The target is a HEPN domain-containing protein from Caulobacteraceae, and the sequence used here may represent a single domain of it. The site consists of a short loop and the helices on either side, which together present hydrophobic, polar and positively charged side chains.

Target sequence: MTKIRYLGVTDPKAAFETLRPYHRALIALQTKCRPFGTDYLILAAAQKALETAAYHFTRDTAFYSGKPHG

The binder is an antibody Fv, made of the variable domains of a heavy chain (HC) and a light chain (LC).

Starting design: VH: QVQLQQSGPRLVRPSQTLSLTCAISGDSVSNSDNMWSWIRQSPSRGLEWLGRTWYRYRWRDDYAVSVKSRITVNPDTSRNQFTLQLNSVTPEDTALYYCARLSADLGIIPTIEEYWGQGTLVTVSS VL: QSALTQPASVSGSPGQSITISCTGTSSDDERYEGASWYQQHPDKAPKVLLYEDSMRASGVSSRFSGSKSGNTASLTISGLQAEDQADYHCSSTTSSNTTVFGGGTKLTVL

The two are predicted to dock like this:
């Protein structure tokens, strides 16, 4: 029989805390791109998507913004 | 609906400071999805980008090399506007001055749009 | 004299395609990145059509397309219409993160 395949995100704050270095890296990469150039816009969109996911799971609208690391 | 309302003097004497204001409605000057620019247009030089101000974690600015020693673009969050200050003007600064908003839509496929004000003709003469 | 060279004028008939070029005069130390294109009707402010060589701005018709080869960016307008008669400006970002414009091209629709 297939083991349990879909456990869900059981501890959302801990899970999204592990992604904080990647949020910081997205911001750092953006500082190396021309503002509003294609590379910048794609990275800014990726950052916004991560922030939306963090809000969805943690219910904290400022999960990454309260502790900026970029 | 976003609108940009320009104001300021239309006649400036040589050596004085040219100051123009762009008032924003329908959006915030501190919205990080936007950059706020001043551009001018004259028959002899065409379109000439002057500078920009923009908020992303901190206020940022960039200025055209040709005016960098004389220009300041300032945001004003309390009045929701941004200003151009160009010092030590000469008749060669006579132009139609525009303010503009460059806006990003950061969906899955990012896009931009840009709105320009209707312009303010500024004459620099004695 | 502008750093980006455009033809002074171009013309076309309704239904045809036309192309406007924009060529950077680059030095060893200067590069132009990401071309943009603007449409300007008489007595109106410019309107952005394209950015980053080929990306259409929001709400811009697919009749407007762009490309870049070497130091030359191109704007192509397909299915030419009378209302396309306007001035067209290219711009680009310099290596010092500033913007420069071309001299403009007057498009006449015959």

Numbering runs sequentially along each chain, and residues without an HC or LC prefix belong to the target. All structures, and the effect of every mutation, are inferred from computational predictions rather than measured.

At the outset, HC M35, HC W54, HC L102 and HC A104 gather around F36 in the target loop, while LC E33, LC E52 and LC T93 meet nearby R34. The second and third HC loops, CDR-H2 and CDR-H3, also reach the helices, where HC D33 forms a salt bridge with K48. Each round makes a mutation in the incumbent, the best design so far, and is judged against it.

Round 1 makes HC L106→N in CDR-H3, which is predicted to diminish binding. The leucine lies against A44, A45 and K48 on a target helix, whereas the asparagine variant cannot be placed on the target with confidence. Alanine methyl groups and the stem of a lysine offer a largely nonpolar surface, probably a poor partner for an amide. The starting design remains the incumbent.

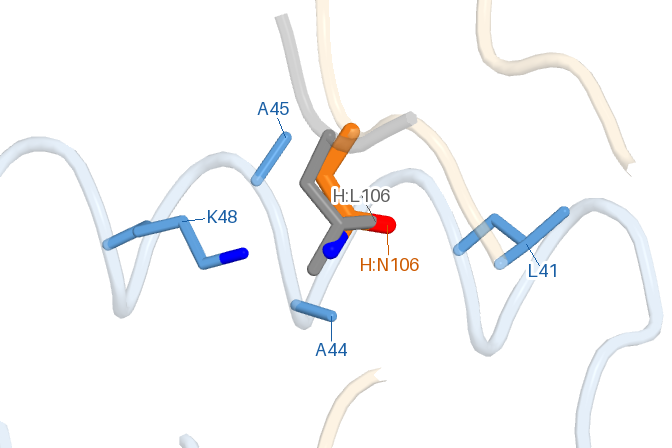
HC L106→N, with the old side chain in gray, the new one in orange, and target L41, A44, A45 and K48 in blue. These views use one predicted model apiece and draw its polar contacts as dashes; the description keeps to bonds found in a majority of the models.

In round 2, HC L102→M is predicted to diminish binding sharply. This CDR-H3 leucine rests against F36, and with methionine no reliable complex emerges. Both side chains are hydrophobic and similar in size, so the result suggests that the branched shape of leucine fits the ring better than a flexible, unbranched chain.

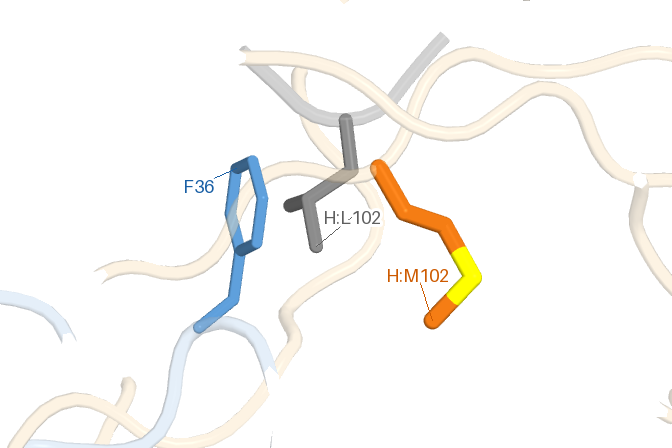
HC L102→M beside target F36, with the variant laid onto the earlier design's pose.

Round 3 tries HC P110→N, also in CDR-H3, and predicted binding is essentially unchanged. Proline contacts L41 and I42. Asparagine gives up I42 but stays against L41 and hydrogen bonds to its backbone. HC L106 and HC I112 also settle against L41, while LC E52 loses its packing with T38. The gains and losses appear to cancel, and the proline is kept.

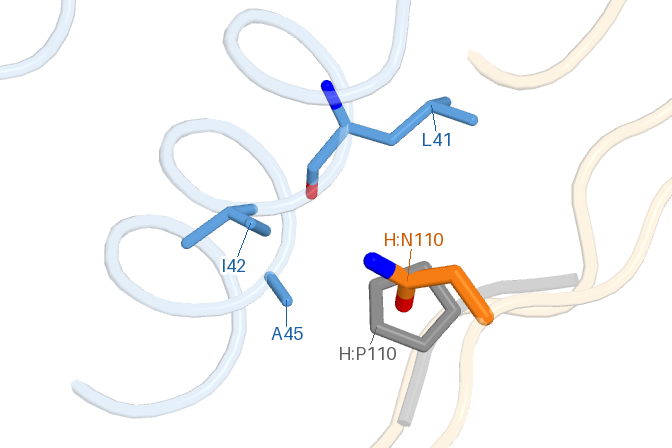
HC P110→N with target L41, I42 and A45.

LC E33→F, in round 4, leaves predicted binding about level. At this CDR-L1 position, glutamate and phenylalanine both lie against R34. An aromatic ring can be a reasonable neighbor for arginine, which may be why removing the negative charge is tolerated here. The mutation is not carried forward.

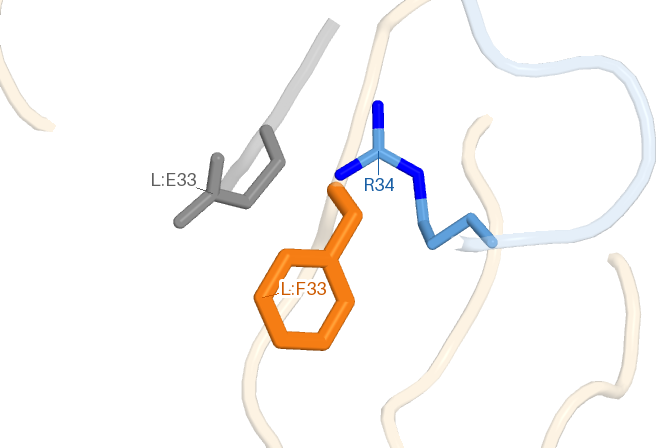
LC E33→F next to target R34.

Round 5 introduces HC I112→V, and predicted binding is greatly diminished. The CDR-H3 isoleucine only grazes L41, yet shortening it by a carbon leaves the binder without a dependable position on the target. So faint a contact does not explain the loss, although the residue might support the shape of its own loop.

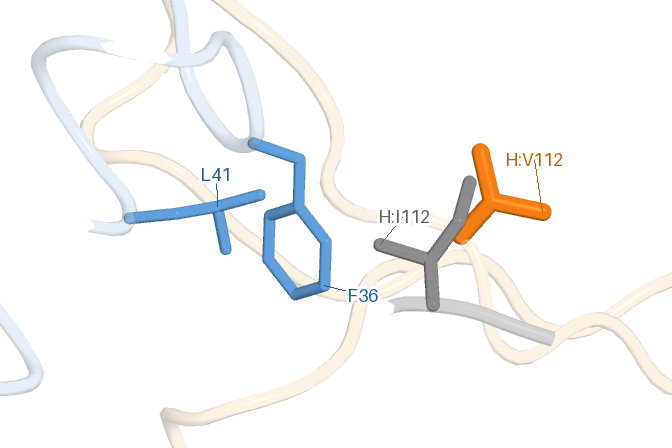
HC I112→V near target F36 and L41, with the variant superimposed on the earlier design's pose.

In round 6, HC R56→L in CDR-H2 is predicted to boost binding. Arginine hydrogen bonds to Q30, Y40 and Q47; leucine instead nestles against I27, Q30 and Y40. Neighboring HC Y57 also loses its hydrogen bond to Q47. Surface hydrogen bonds compete with water and often yield little, so covering the nonpolar faces of I27 and Y40 is plausibly worth more. This variant becomes the incumbent.

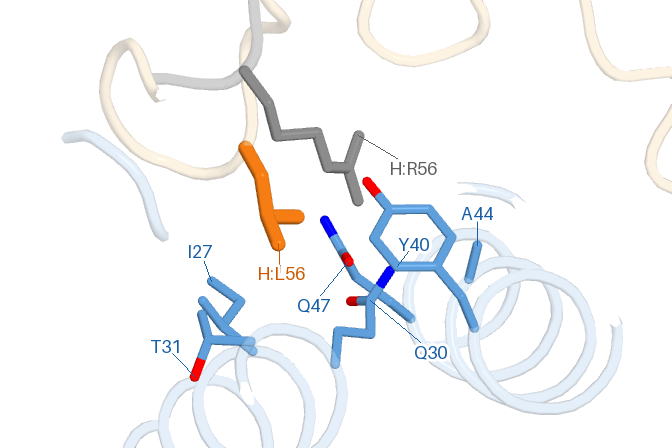
HC R56→L among target I27, Q30, T31, Y40, A44 and Q47.

Round 7 tests LC G34→P in CDR-L1, a mutation predicted to diminish binding. Glycine makes only marginal contact with target R34. Proline presses against that arginine, and LC N97 picks up P35, but LC E33 parts from R34 and LC E52 loses its hydrogen bond to the T38 backbone. The rigid ring may buy its new packing by disturbing more useful interactions nearby.

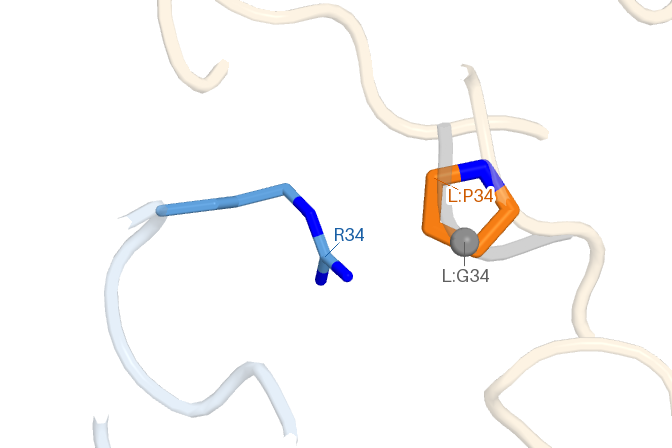
LC G34→P alongside target R34.

With LC G34→Y in round 8, predicted binding diminishes severely. The light touch of glycine on R34 gives way to a complex too uncertain to interpret. Taken with the proline result, this suggests that the position has little room for a side chain, or needs a backbone conformation that glycine adopts most easily. Glycine stays.

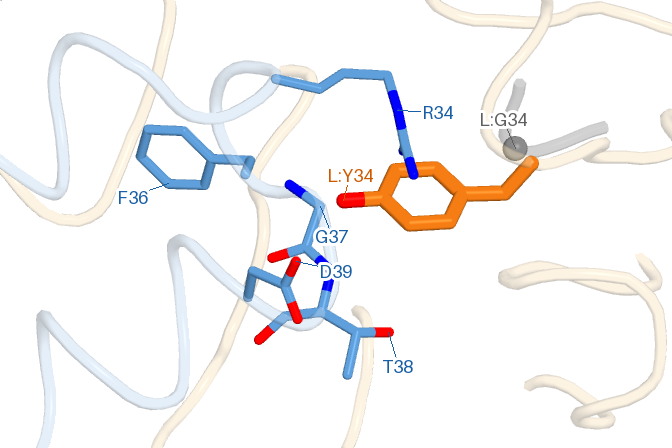
LC G34→Y with target R34, F36, G37, T38 and D39, the variant overlaid on the earlier design's pose.

Round 9 makes HC L56→V, which is predicted to diminish binding. Where leucine sits firmly against I27, Q30 and Y40, valine merely brushes these residues and T31. Valine is still hydrophobic, but it is shorter and branches closer to the backbone, so it probably lacks the reach to fill this space.

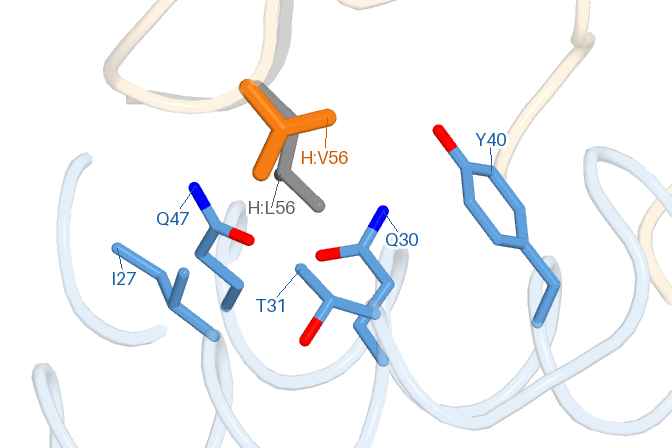
HC L56→V facing target I27, Q30, T31, Y40 and Q47.

HC R60→Y follows in round 10, with no appreciable change in predicted binding. The CDR-H2 arginine skims I27 and T31, whereas tyrosine leans on T31. HC Y57 also gains packing with H23 and S65 and a hydrogen bond to E51. The contacts do not reveal why these additions bring no benefit, and the incumbent stands.

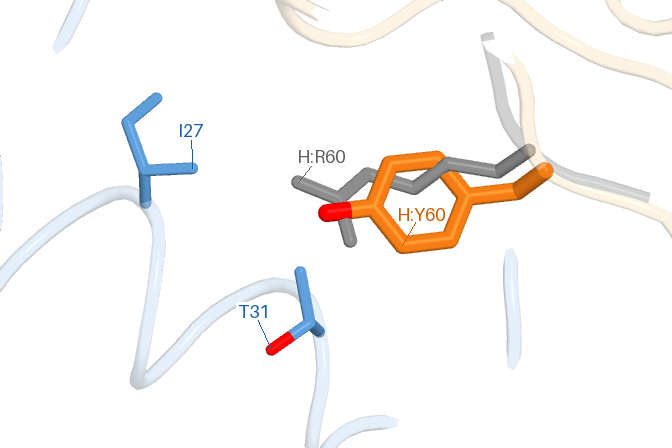
HC R60→Y near target I27 and T31.

Round 11 brings HC Y57→S, and the prediction is a boost in binding. Tyrosine and serine both contact I27 from CDR-H2, so the contacts alone do not account for the gain. One possibility is that the bulky ring, which has lacked its hydrogen bond to Q47 since round 6, is harder to accommodate than a small side chain. The new incumbent carries both HC L56 and HC S57.

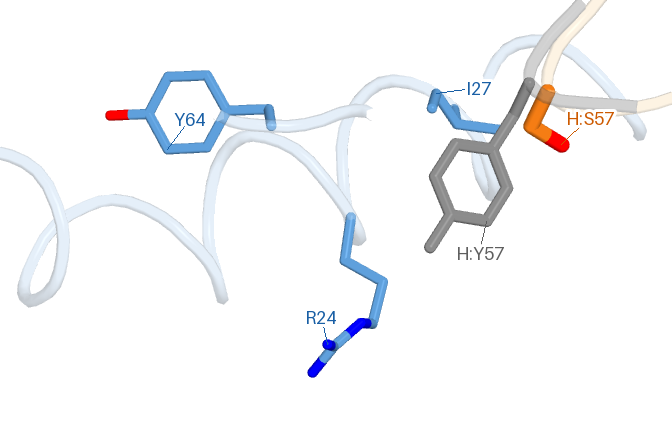
HC Y57→S with target R24, I27 and Y64.

In round 12, LC E52→T in CDR-L2 is predicted to diminish binding. Glutamate forms a salt bridge with R34, lies against G37 and hydrogen bonds to the backbone of T38. Threonine retains only a glancing contact with T38. Its hydroxyl can form hydrogen bonds, but the residue seems to lack the length and charge needed here.

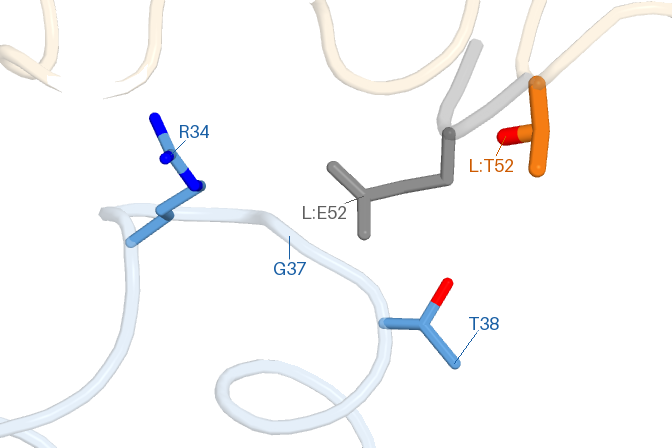
LC E52→T beside target R34, G37 and T38.

Round 13 tries LC E52→L, and predicted binding again diminishes. Leucine scarcely reaches T38 and replaces none of the glutamate's interactions. Packing is also lost between HC L56 and Y40, HC L106 and L41, and LC T93 and R34. Since neither a small polar residue nor a larger hydrophobic one substitutes, the carboxylate is probably what matters. Glutamate is retained.

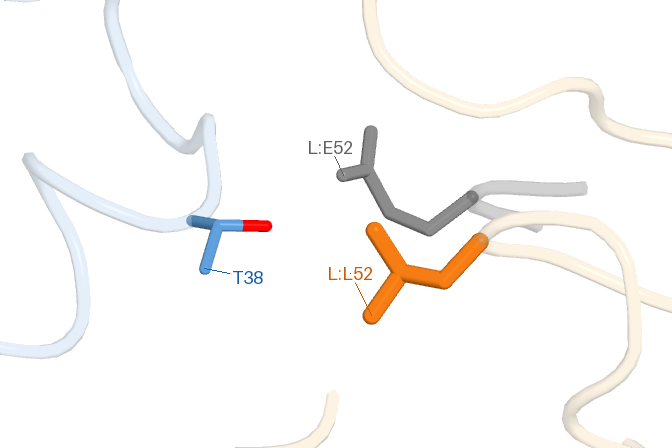
LC E52→L near target T38, with the old binder laid onto the new pose.

HC W54→Y, in round 14, is predicted to diminish binding greatly. The CDR-H2 tryptophan spans P35 and F36, while tyrosine keeps only P35. Elsewhere, HC L56 comes away from Y40 and HC L106 from L41. Being aromatic appears insufficient: the broad indole likely covers the target loop in a way that a single ring cannot.

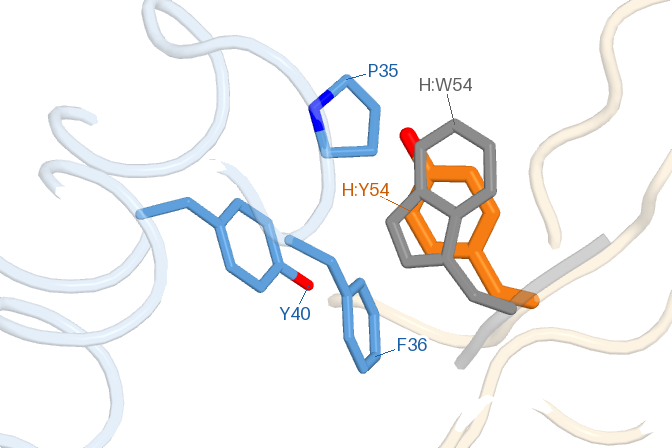
HC W54→Y against target P35, F36 and Y40.

Round 15 makes HC L102→S, and predicted binding is much diminished. With the leucine that meets F36 replaced, the binder's placement becomes uncertain. Serine is small and polar, whereas the methionine of round 2 is long and nonpolar, yet both fare badly. Together they point to a need for hydrophobic bulk of a particular shape.

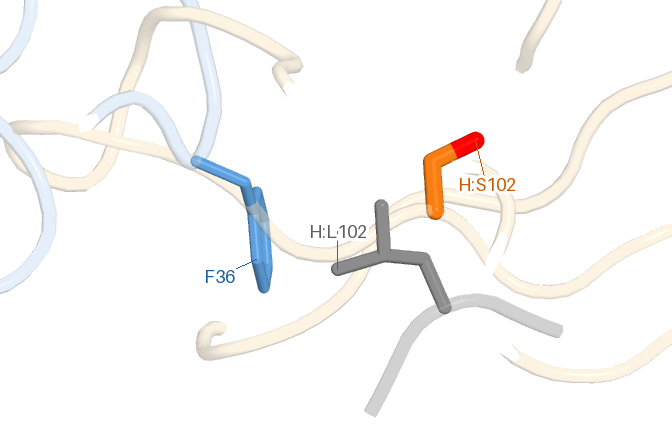
HC L102→S beside target F36, with the variant set onto the earlier design's pose.

In round 16, HC L56→S is predicted to diminish binding steeply. Serine loses I27 and makes only slight contact with Q30 and Y40. The series at this position is consistent with a need for both reach and nonpolar surface: valine gives up some of each, serine gives up more, and arginine has length but ends in a charged group.

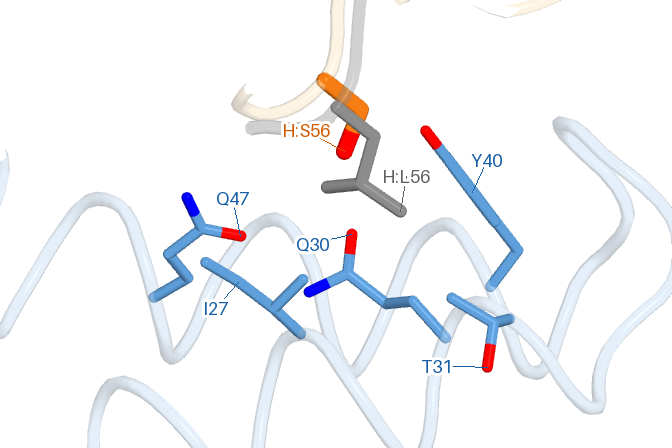
HC L56→S among target I27, Q30, T31, Y40 and Q47.

Round 17 introduces LC T93→D in CDR-L3, which is predicted to boost binding. Threonine simply rests against R34; aspartate preserves that contact and adds a salt bridge. Farther away, HC S32 gains a hydrogen bond to K48, HC R52 meets P35 and HC A104 meets L41. A complementary charge at little cost in space is the likely benefit, perhaps helped by closer seating of the HC. This variant becomes the incumbent.

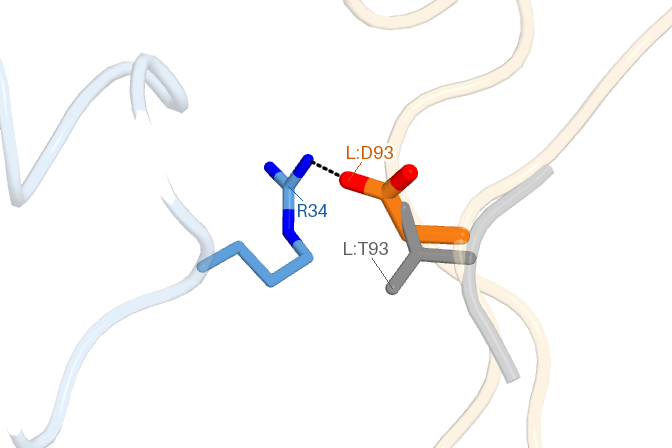
LC T93→D next to target R34.

The best design overall combines HC R56→L, HC Y57→S and LC T93→D, which together are predicted to boost binding greatly over the starting design.

Final design: VH: QVQLQQSGPRLVRPSQTLSLTCAISGDSVSNSDNMWSWIRQSPSRGLEWLGRTWYLSRWRDDYAVSVKSRITVNPDTSRNQFTLQLNSVTPEDTALYYCARLSADLGIIPTIEEYWGQGTLVTVSS VL: QSALTQPASVSGSPGQSITISCTGTSSDDERYEGASWYQQHPDKAPKVLLYEDSMRASGVSSRFSGSKSGNTASLTISGLQAEDQADYHCSSDTSSNTTVFGGGTKLTVL

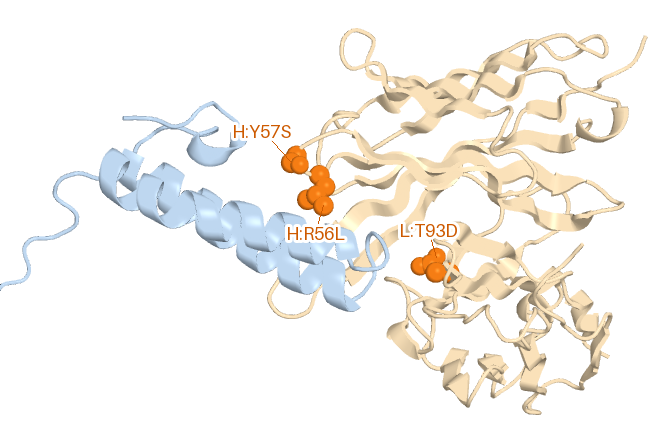
The whole final complex, with the target in pale blue, the binder in pale orange and the side chains that differ from the start as orange spheres.

Against this target, the predictions favor a closely fitted hydrophobic surface around P35 and F36, with a broad tryptophan at HC 54 and a branched leucine at HC 102. Beside it, they favor acidic partners for R34: aspartate at LC 93 and glutamate at LC 52, which also reaches the T38 backbone. LC E33 forms a salt bridge with R34 in the final complex too, although phenylalanine is tolerated there in the starting design.

On the helices, the predictions favor leucine at HC 56 against I27, Q30 and Y40, a small serine over tyrosine at HC 57, and leucine at HC 106 against L41, A44 and A45, with HC S32 and HC D33 supplying polar partners for K48. They argue against shortening the interface leucines or making them polar, removing the charge at LC 52, and replacing LC G34. They also caution against seemingly conservative exchanges at HC W54, HC L102 and HC I112, where a similar side chain is predicted to cost a great deal.